The starting design is a 70-residue minibinder of three helices, set against a bacterial cupin type-2 domain-containing protein.

Target: MNPVNANIFKNIPDQLPEELIECIFKRDNIQIERIISQGHITPAGQWYDQDWDEWIMLLQGEATLLYEKDRQTFHLIAGDYLLIPAHTRHRVEWTPPGLHTIWLAAHLR

Starting design: QLSEEEKKAFKKFRKKNYLEYFEENGDEVFKKNGNAEVIAMMRYAKKFLSEKEANQVFADAIIEYFKRKQ

Co-folded model of the target and the binder:
Amino acid sequence: MNPVNANIFKNIPDQLPEELIECIFKRDNIQIERIISQGHITPAGQWYDQDWDEWIMLLQGEATLLYEKDRQTFHLIAGDYLLIPAHTRHRVEWTPPGLHTIWLAAHLR
Amino acid sequence: QLSEEEKKAFKKFRKKNYLEYFEENGDEVFKKNGNAEVIAMMRYAKKFLSEKEANQVFADAIIEYFKRKQ
């Protein structure tokens, strides 16, 4: 059997009260997650700010991501990826309500 | 257009090709933005596979690559 999730598009509850974050693989310096959004966004006034690089790819759906610096925006669709460098304050501004947006995230320490 | 058996073989071959590329070019793929070869490889796979199938093969290769870096 492949690791914890052999099909990234399966085993997703229809309704998600909050963003679903599942670890696929974790070692001392690398963590890979499946993240599923359903209209969820980063709460108002809050920003992610990490000491490590995060590489993300959208596998399904779409999202708008915002950097605090210069308010740079990225609209991502399935197949798009983005490296978020360490110390880059960012937030998710929008994901479509009622649909599953599926992300692959790699935390590279 | 591809039979199920041909798709299976194609997916296996694509995963192998992605892994080889990542092993040789990981910094260009995972530490920079805008890699044209990655974009081209993803577009190529979609000529023969559905978007979900293509993205799954690509994701599988990424997961395997990082597991091997242990």
């Amino acid at each position: 059997m492949n690791p914890v999730n052999a099909n990234i598009f399966k085993n997703i509850p229809d309704q998600l009260p909050e963003e679903l974050i599942e670890c696929i693989f974790k070692r001392d310096n690398i963590q890979i997650e499946r993240i599923i959004s359903q209209g969820h966004i980063t709460p108002a006034g809050q920003w992610y700010d990490q000491d490590w690089d995060e590489w993300i790819m959208l596998l399904q759906g779409e999202a708008t991501l915002l950097y605090e610096k210069d308010r740079q925006t990225f609209h991502l669709i399935a197949g798009d990826y983005l490296l978020i460098p360490a110390h880059t304050r960012h937030r998710v501004e929008w994901t479509p309500p009622g649909l599953h947006t599926i992300w692959l995230a790699a935390h590279l320490r | 257009q591809l039979s199920e058996e041909e798709k299976k073989a194609f997916k296996k071959f694509r995963k192998k090709n992605y892994l080889e590329y990542f092993e040789e070019n990981g910094d260009e793929v995972f530490k920079k933005n805008g890699n044209a070869e990655v974009i081209a490889m993803m577009r190529y796979a979609k000529k023969f596979l559905s978007e979900k199938e293509a993205n799954q093969v690509f994701a599988d290769a990424i997961i395997e690559y990082f597991k091997r870096k242990q």

The binder's third helix lies across the target's strands, with F58, A59, I62, I63 and F66 facing a hydrophobic surface that includes target I24, I30, I32, W55, M57, L59 and L104. The end of the first helix and the following loop meet target W55, Y81 and L83, partly through hydrogen bonds. Residues belong to the binder unless marked as the target's.

All structures and effects here are a structural model's predictions, plausible but untested by experiment. Each design is compared with the reference, the best so far, initially the starting design.

## Design 1

G34->V + A59->W has a large negative predicted effect. Loop residue G34 only grazed target Y81, while A59 rested against target L59. The variant cannot be placed reliably on the target. Tryptophan may be too bulky, or the loop may need glycine's flexibility.

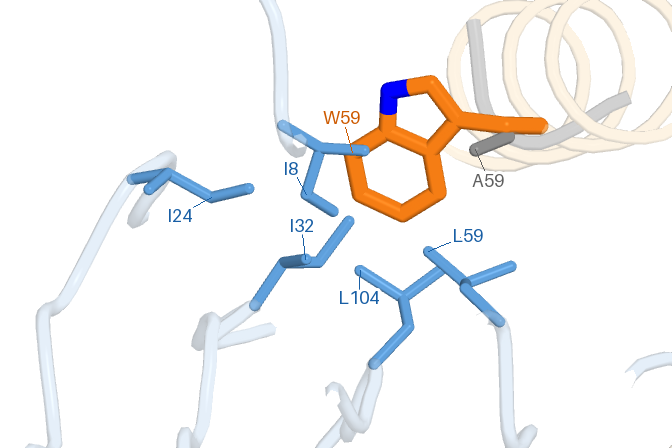
A59->W near target I8, L59 and L104, with the old side chain gray, the new one orange and target residues blue, as in all close-ups. Throughout, dashed lines are the polar contacts of just the one model drawn; a bond that most other predictions lack is treated as absent in the text.

## Design 2

With F30->I + F66->V, the binder is predicted to bind far more weakly. F30 lay against target W55, and F66 against target I30, I32 and L108. No dependable arrangement emerges. Smaller, branched side chains may cover less of these surfaces, though neither edit is isolated.

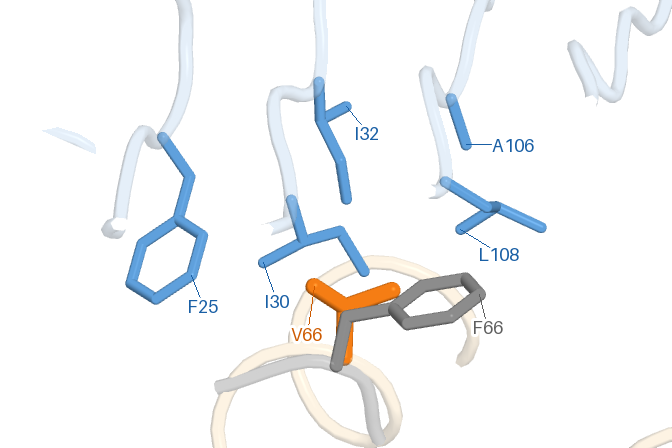
F66->V beside target I30, I32 and L108.

## Design 3

For N55->L, the predicted effect is strongly positive. The asparagine in the third helix hydrogen-bonded to the backbone of target L59; leucine instead nestles against target L59 and A78. Nonpolar contact seems worth more here than that bond, even though M42 loses contact with target G79, and A59 with target L59. This design becomes the reference.

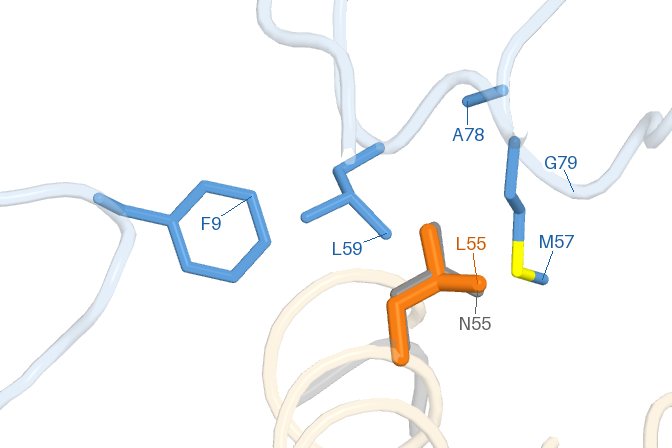
N55->L among target F9, M57, L59 and A78.

## Design 4

L55->D + F66->W is predicted to bind much more weakly. The model cannot settle on a complex. Aspartate brings a charge to where leucine met target L59 and A78, and tryptophan may crowd target I30, I32 and L108. Either could be responsible.

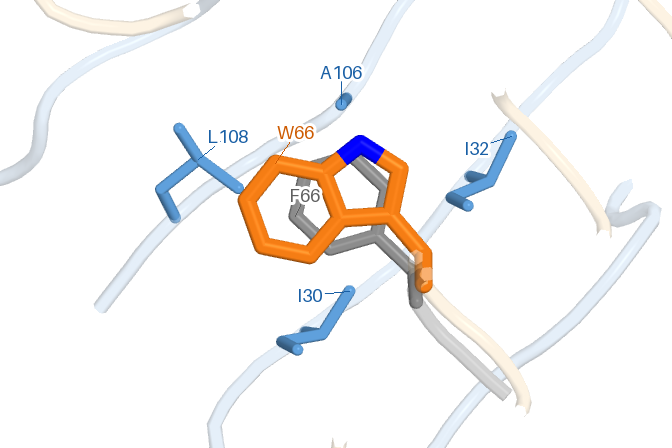
F66->W with target I30, I32 and L108.

## Design 5

The predicted effect of F66->Y + K67->I is strongly negative. Y66 retains phenylalanine's neighbours, target I30, I32 and L108. I67 keeps lysine's contact with target F25 but loses target V4. These modest shifts do not explain so large a drop.

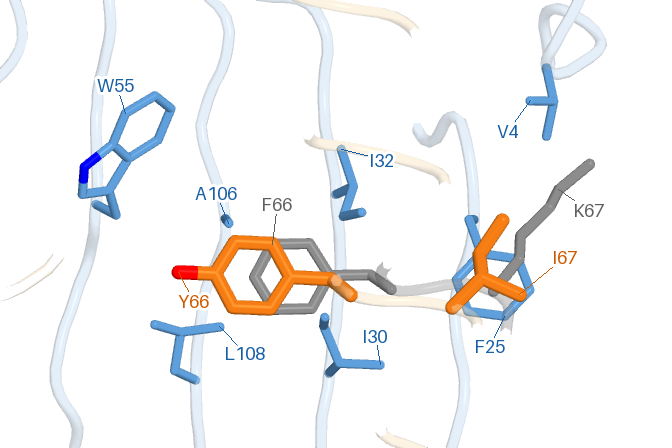
F66->Y + K67->I near target V4, F25, I30, I32 and L108.

## Design 6

N33->L + F58->L gives a design predicted to bind far more weakly. Loop residue N33 touched target L83 and hydrogen-bonded to its backbone. Leucine's side chain cannot make that bond and lies against target Y81 and L82 instead, while V29 loses its backbone bond to target W55. L58 still meets target M57. The loop may be disturbed, but the smaller residue at 58 could also contribute.

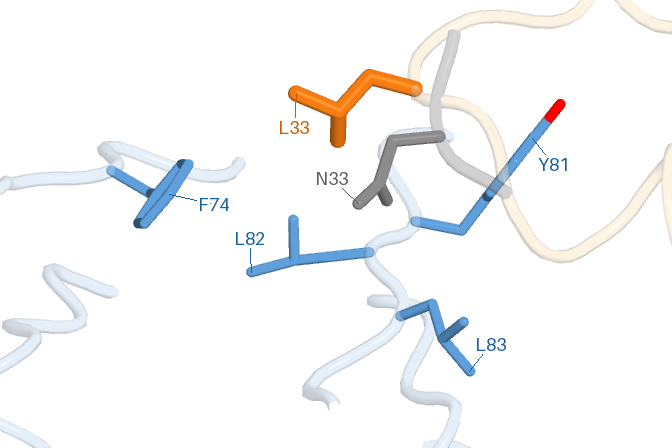
N33->L beside target Y81, L82 and L83.

## Design 7

Alone, F66->Y has a negative predicted effect, milder than in design 5. The ring still touches target I30, I32 and L108, but its hydroxyl is probably unwelcome among them. Elsewhere, K31 and K32 gain contacts, while I62 leaves target L104 and V29 loses its bond to target W55.

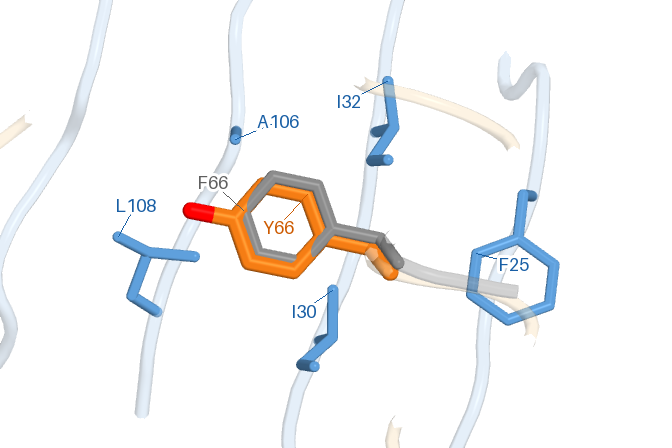
F66->Y with target F25, I30, I32 and L108.

## Design 8

Much weaker binding is predicted for K52->Y + F58->V. In the reference, K52 lies along target F9 and hydrogen-bonds to target Q60, and F58 covers target M57. The variant's placement is uncertain. Tyrosine lacks lysine's flexible reach, and valine is short and less suited to a helix, so both are suspects.

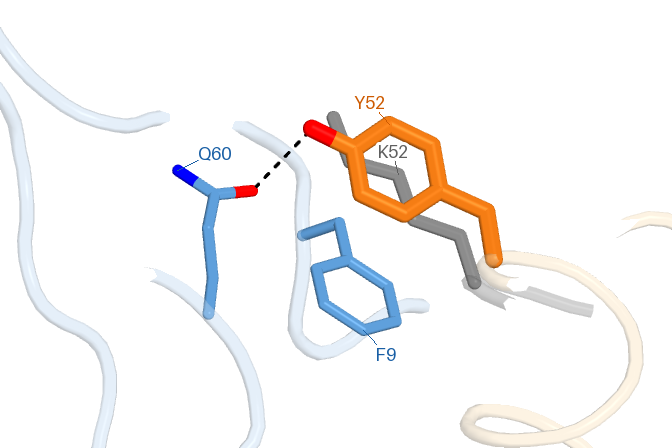
K52->Y near target F9 and Q60.

## Design 9

For F30->I + L55->T, the predicted effect is large and negative. I30 keeps target W55 and adds target L83, which N33 no longer rests against. T55 touches target F9 and L59 but loses target A78, and K52's bond to target Q60 disappears. Threonine's smaller nonpolar surface may matter, though its share cannot be separated.

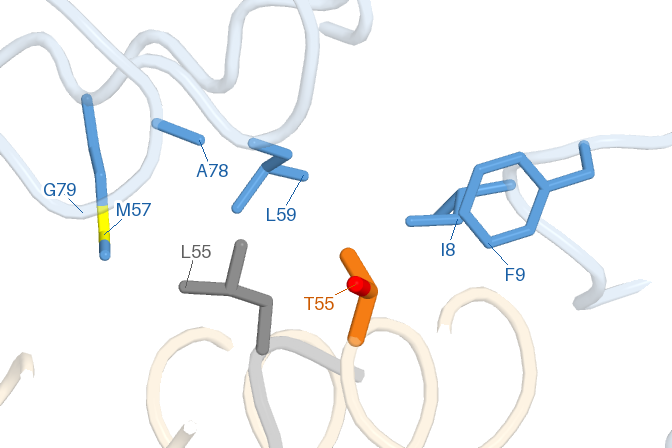
L55->T among target F9, L59 and A78.

## Design 10

F66->D is predicted to bind far more weakly. No trustworthy complex is found. Replacing a ring with a short carboxylate beside target I30, I32 and L108 likely both removes hydrophobic contact and buries an unpaired charge.

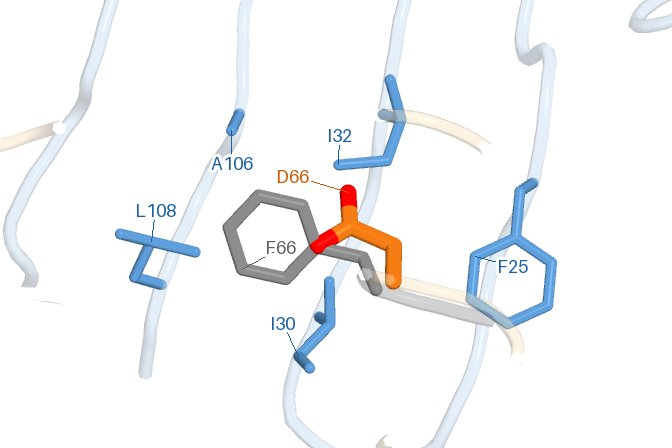
F66->D, overlaid on the earlier design's pose, near target I30, I32 and L108.

## Design 11

The predicted effect of F58->Y is negative. Tyrosine still touches target M57. G34 gains a backbone bond to target Y81, but V38 loses that residue and V29 its bond to target W55. Accommodating the hydroxyl may shift the neighbouring loop.

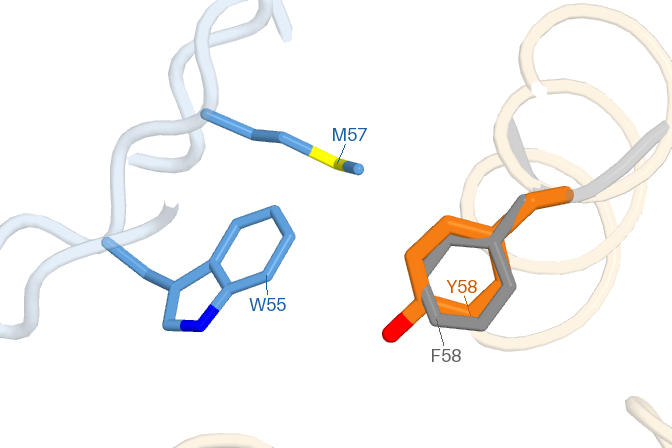
F58->Y beside target W55 and M57.

## Design 12

With A59->V + K67->I, the binder is predicted to bind more tightly. Alanine only brushed target I8 and L104; valine sits against target L59 and L104, plausibly filling a small gap. I67 keeps target F25 and gives up target V4. L55 also gains target F9, and Q70 target F25. Neither edit is tested alone, so credit stays with the pair, which joins L55 in the new reference.

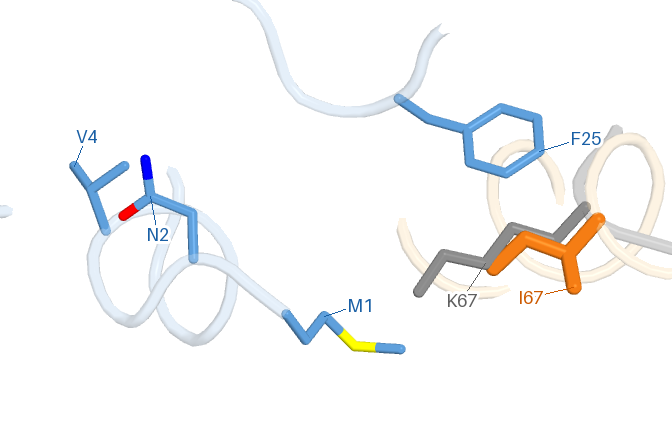
K67->I near target M1, V4 and F25.

## Design 13

K52->W + F66->L has a strongly negative predicted effect. W52 keeps target F9 but loses the hydrogen bond to target Q60. L66 merely skims target I30 and A106, where phenylalanine engaged target I30, I32 and L108. Hydrophobicity without the ring's reach may be insufficient, although the lost bond could matter too.

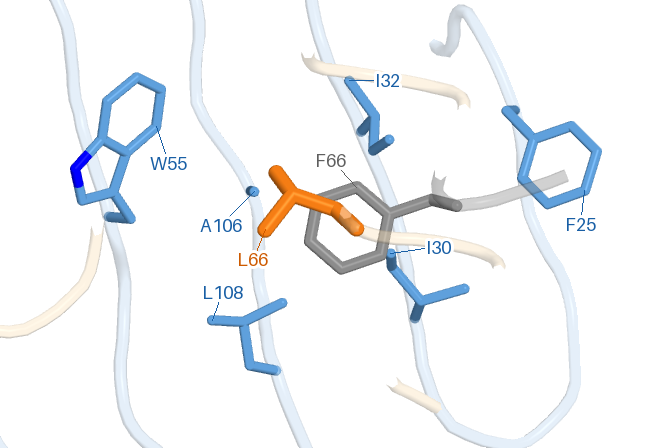
F66->L with target I30, I32, A106 and L108.

## Design 14

F30->Y is predicted to bind much more weakly. Tyrosine keeps target W55 and reaches target L108, and I63 and F66 gain contacts. However, N33 loses both its contact and its hydrogen bond with target L83, and I62 leaves target L104. The extra hydroxyl seems to unsettle the surrounding interface.

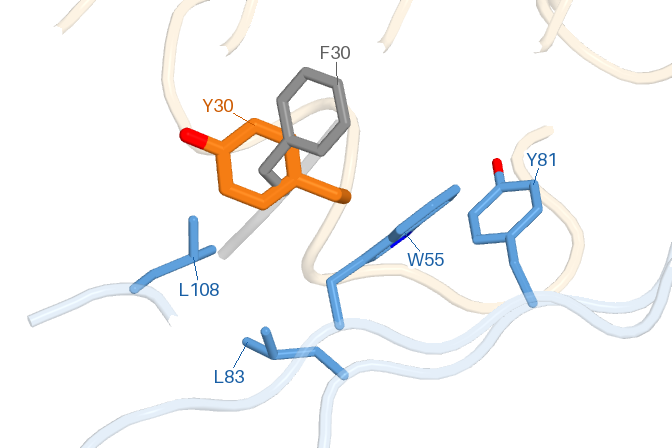
F30->Y among target W55, L83 and L108.

## Design 15

For N33->P, the predicted effect is negative. Proline loses the bond to target L83 and hardly reaches target Y81. V29's backbone bond moves from target W55 to target Y81, from which N35 and V38 disengage. The loop apparently rearranges without fully replacing its anchor.

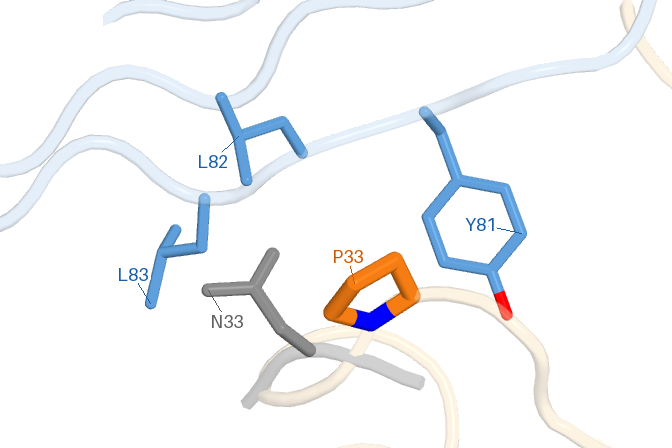
N33->P beside target Y81, L82 and L83.

## Design 16

A large negative effect is predicted for N33->A. Alanine also loses target L83 and only brushes target Y81, while V29's bond to target W55 disappears. Every replacement at 33 lacks asparagine's amide, suggesting that its hydrogen bond holds the loop in place. The contacts leave unclear why alanine costs more than proline.

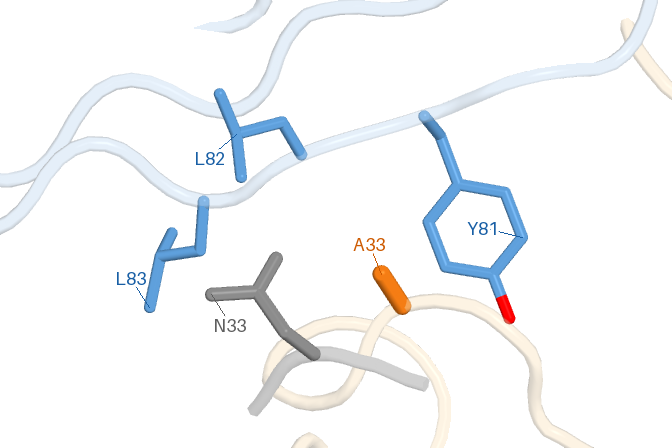
N33->A with target Y81, L82 and L83.

## Design 17

E51->S + I67->E is predicted to bind far more weakly. E51 scarcely met target A78, and I67 leaned on target F25. The model gives no reliable placement. Glutamate may suit that aromatic neighbour poorly, or serine may destabilize the third helix.

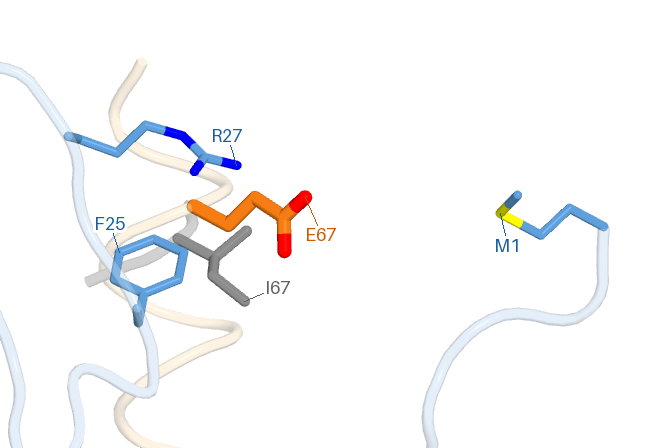
I67->E near target M1, F25 and R27.

## Design 18

The predicted effect of N35->D is negative. The backbone bond from 35 to target Y81 survives, but N33 shifts its contact from target L83 to L82, and V29 loses its bond to target W55. The added charge may perturb the loop.

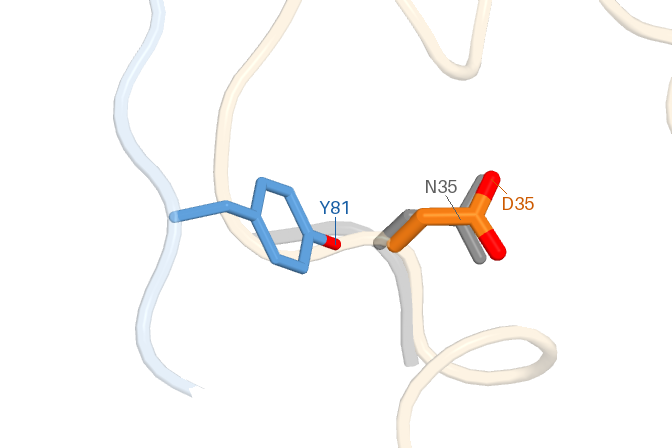
N35->D beside target Y81.

## Design 19

I67->W leaves predicted binding essentially unchanged. Tryptophan keeps target F25 and spreads onto target M1, N2, P3 and R27, while I63 replaces Q70 against target F25. These added contacts, mostly with the chain's possibly mobile start, seem to contribute little. The reference is kept.

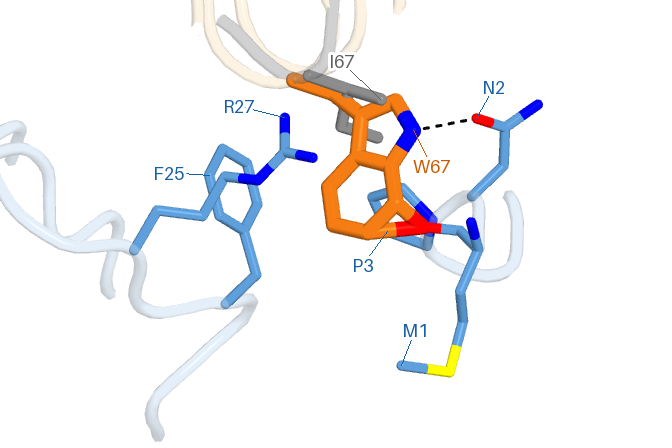
I67->W among target M1, N2, P3, F25 and R27.

## What the target wants

The best overall is design 12, carrying N55->L + A59->V + K67->I. It has a confidently modelled interface and is predicted to bind far more tightly than the starting design.

Final design: QLSEEEKKAFKKFRKKNYLEYFEENGDEVFKKNGNAEVIAMMRYAKKFLSEKEALQVFVDAIIEYFIRKQ

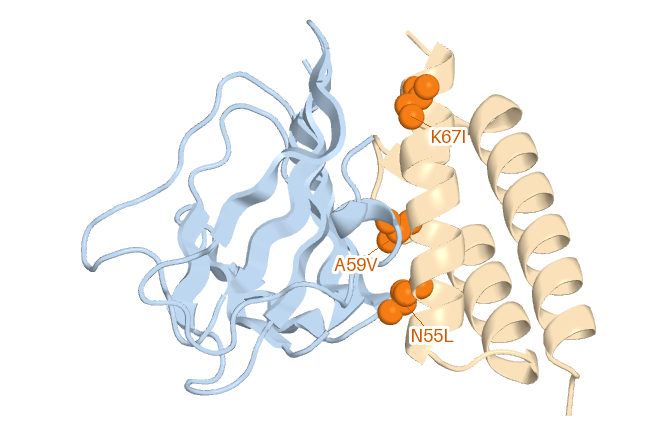
The whole final complex, with the target pale blue, the binder pale orange and side chains that differ from the start as orange spheres.

The predictions favor a closely fitted, nonpolar face on the third helix. Leucine at 55, against target F9 and L59, is the clearest gain. Valine at 59, meeting target L59 and L104, helps in combination with isoleucine at 67, where tryptophan does about as well. I62 and I63 complete this face but were never varied.

Phenylalanine is favored at 30 against target W55, at 58 against target M57, and at 66 against target I30, I32 and L108. Polar residues have their place at the edges, notably N33 bonding to the backbone of target L83, and probably K52 reaching target Q60.

The predictions argue against adding a hydroxyl to any of those phenylalanines, putting aspartate at 66 or 35, or removing the amide at 33. Shrinking the aromatic residues or placing tryptophan at 59 also looks risky, though that evidence comes only from paired edits.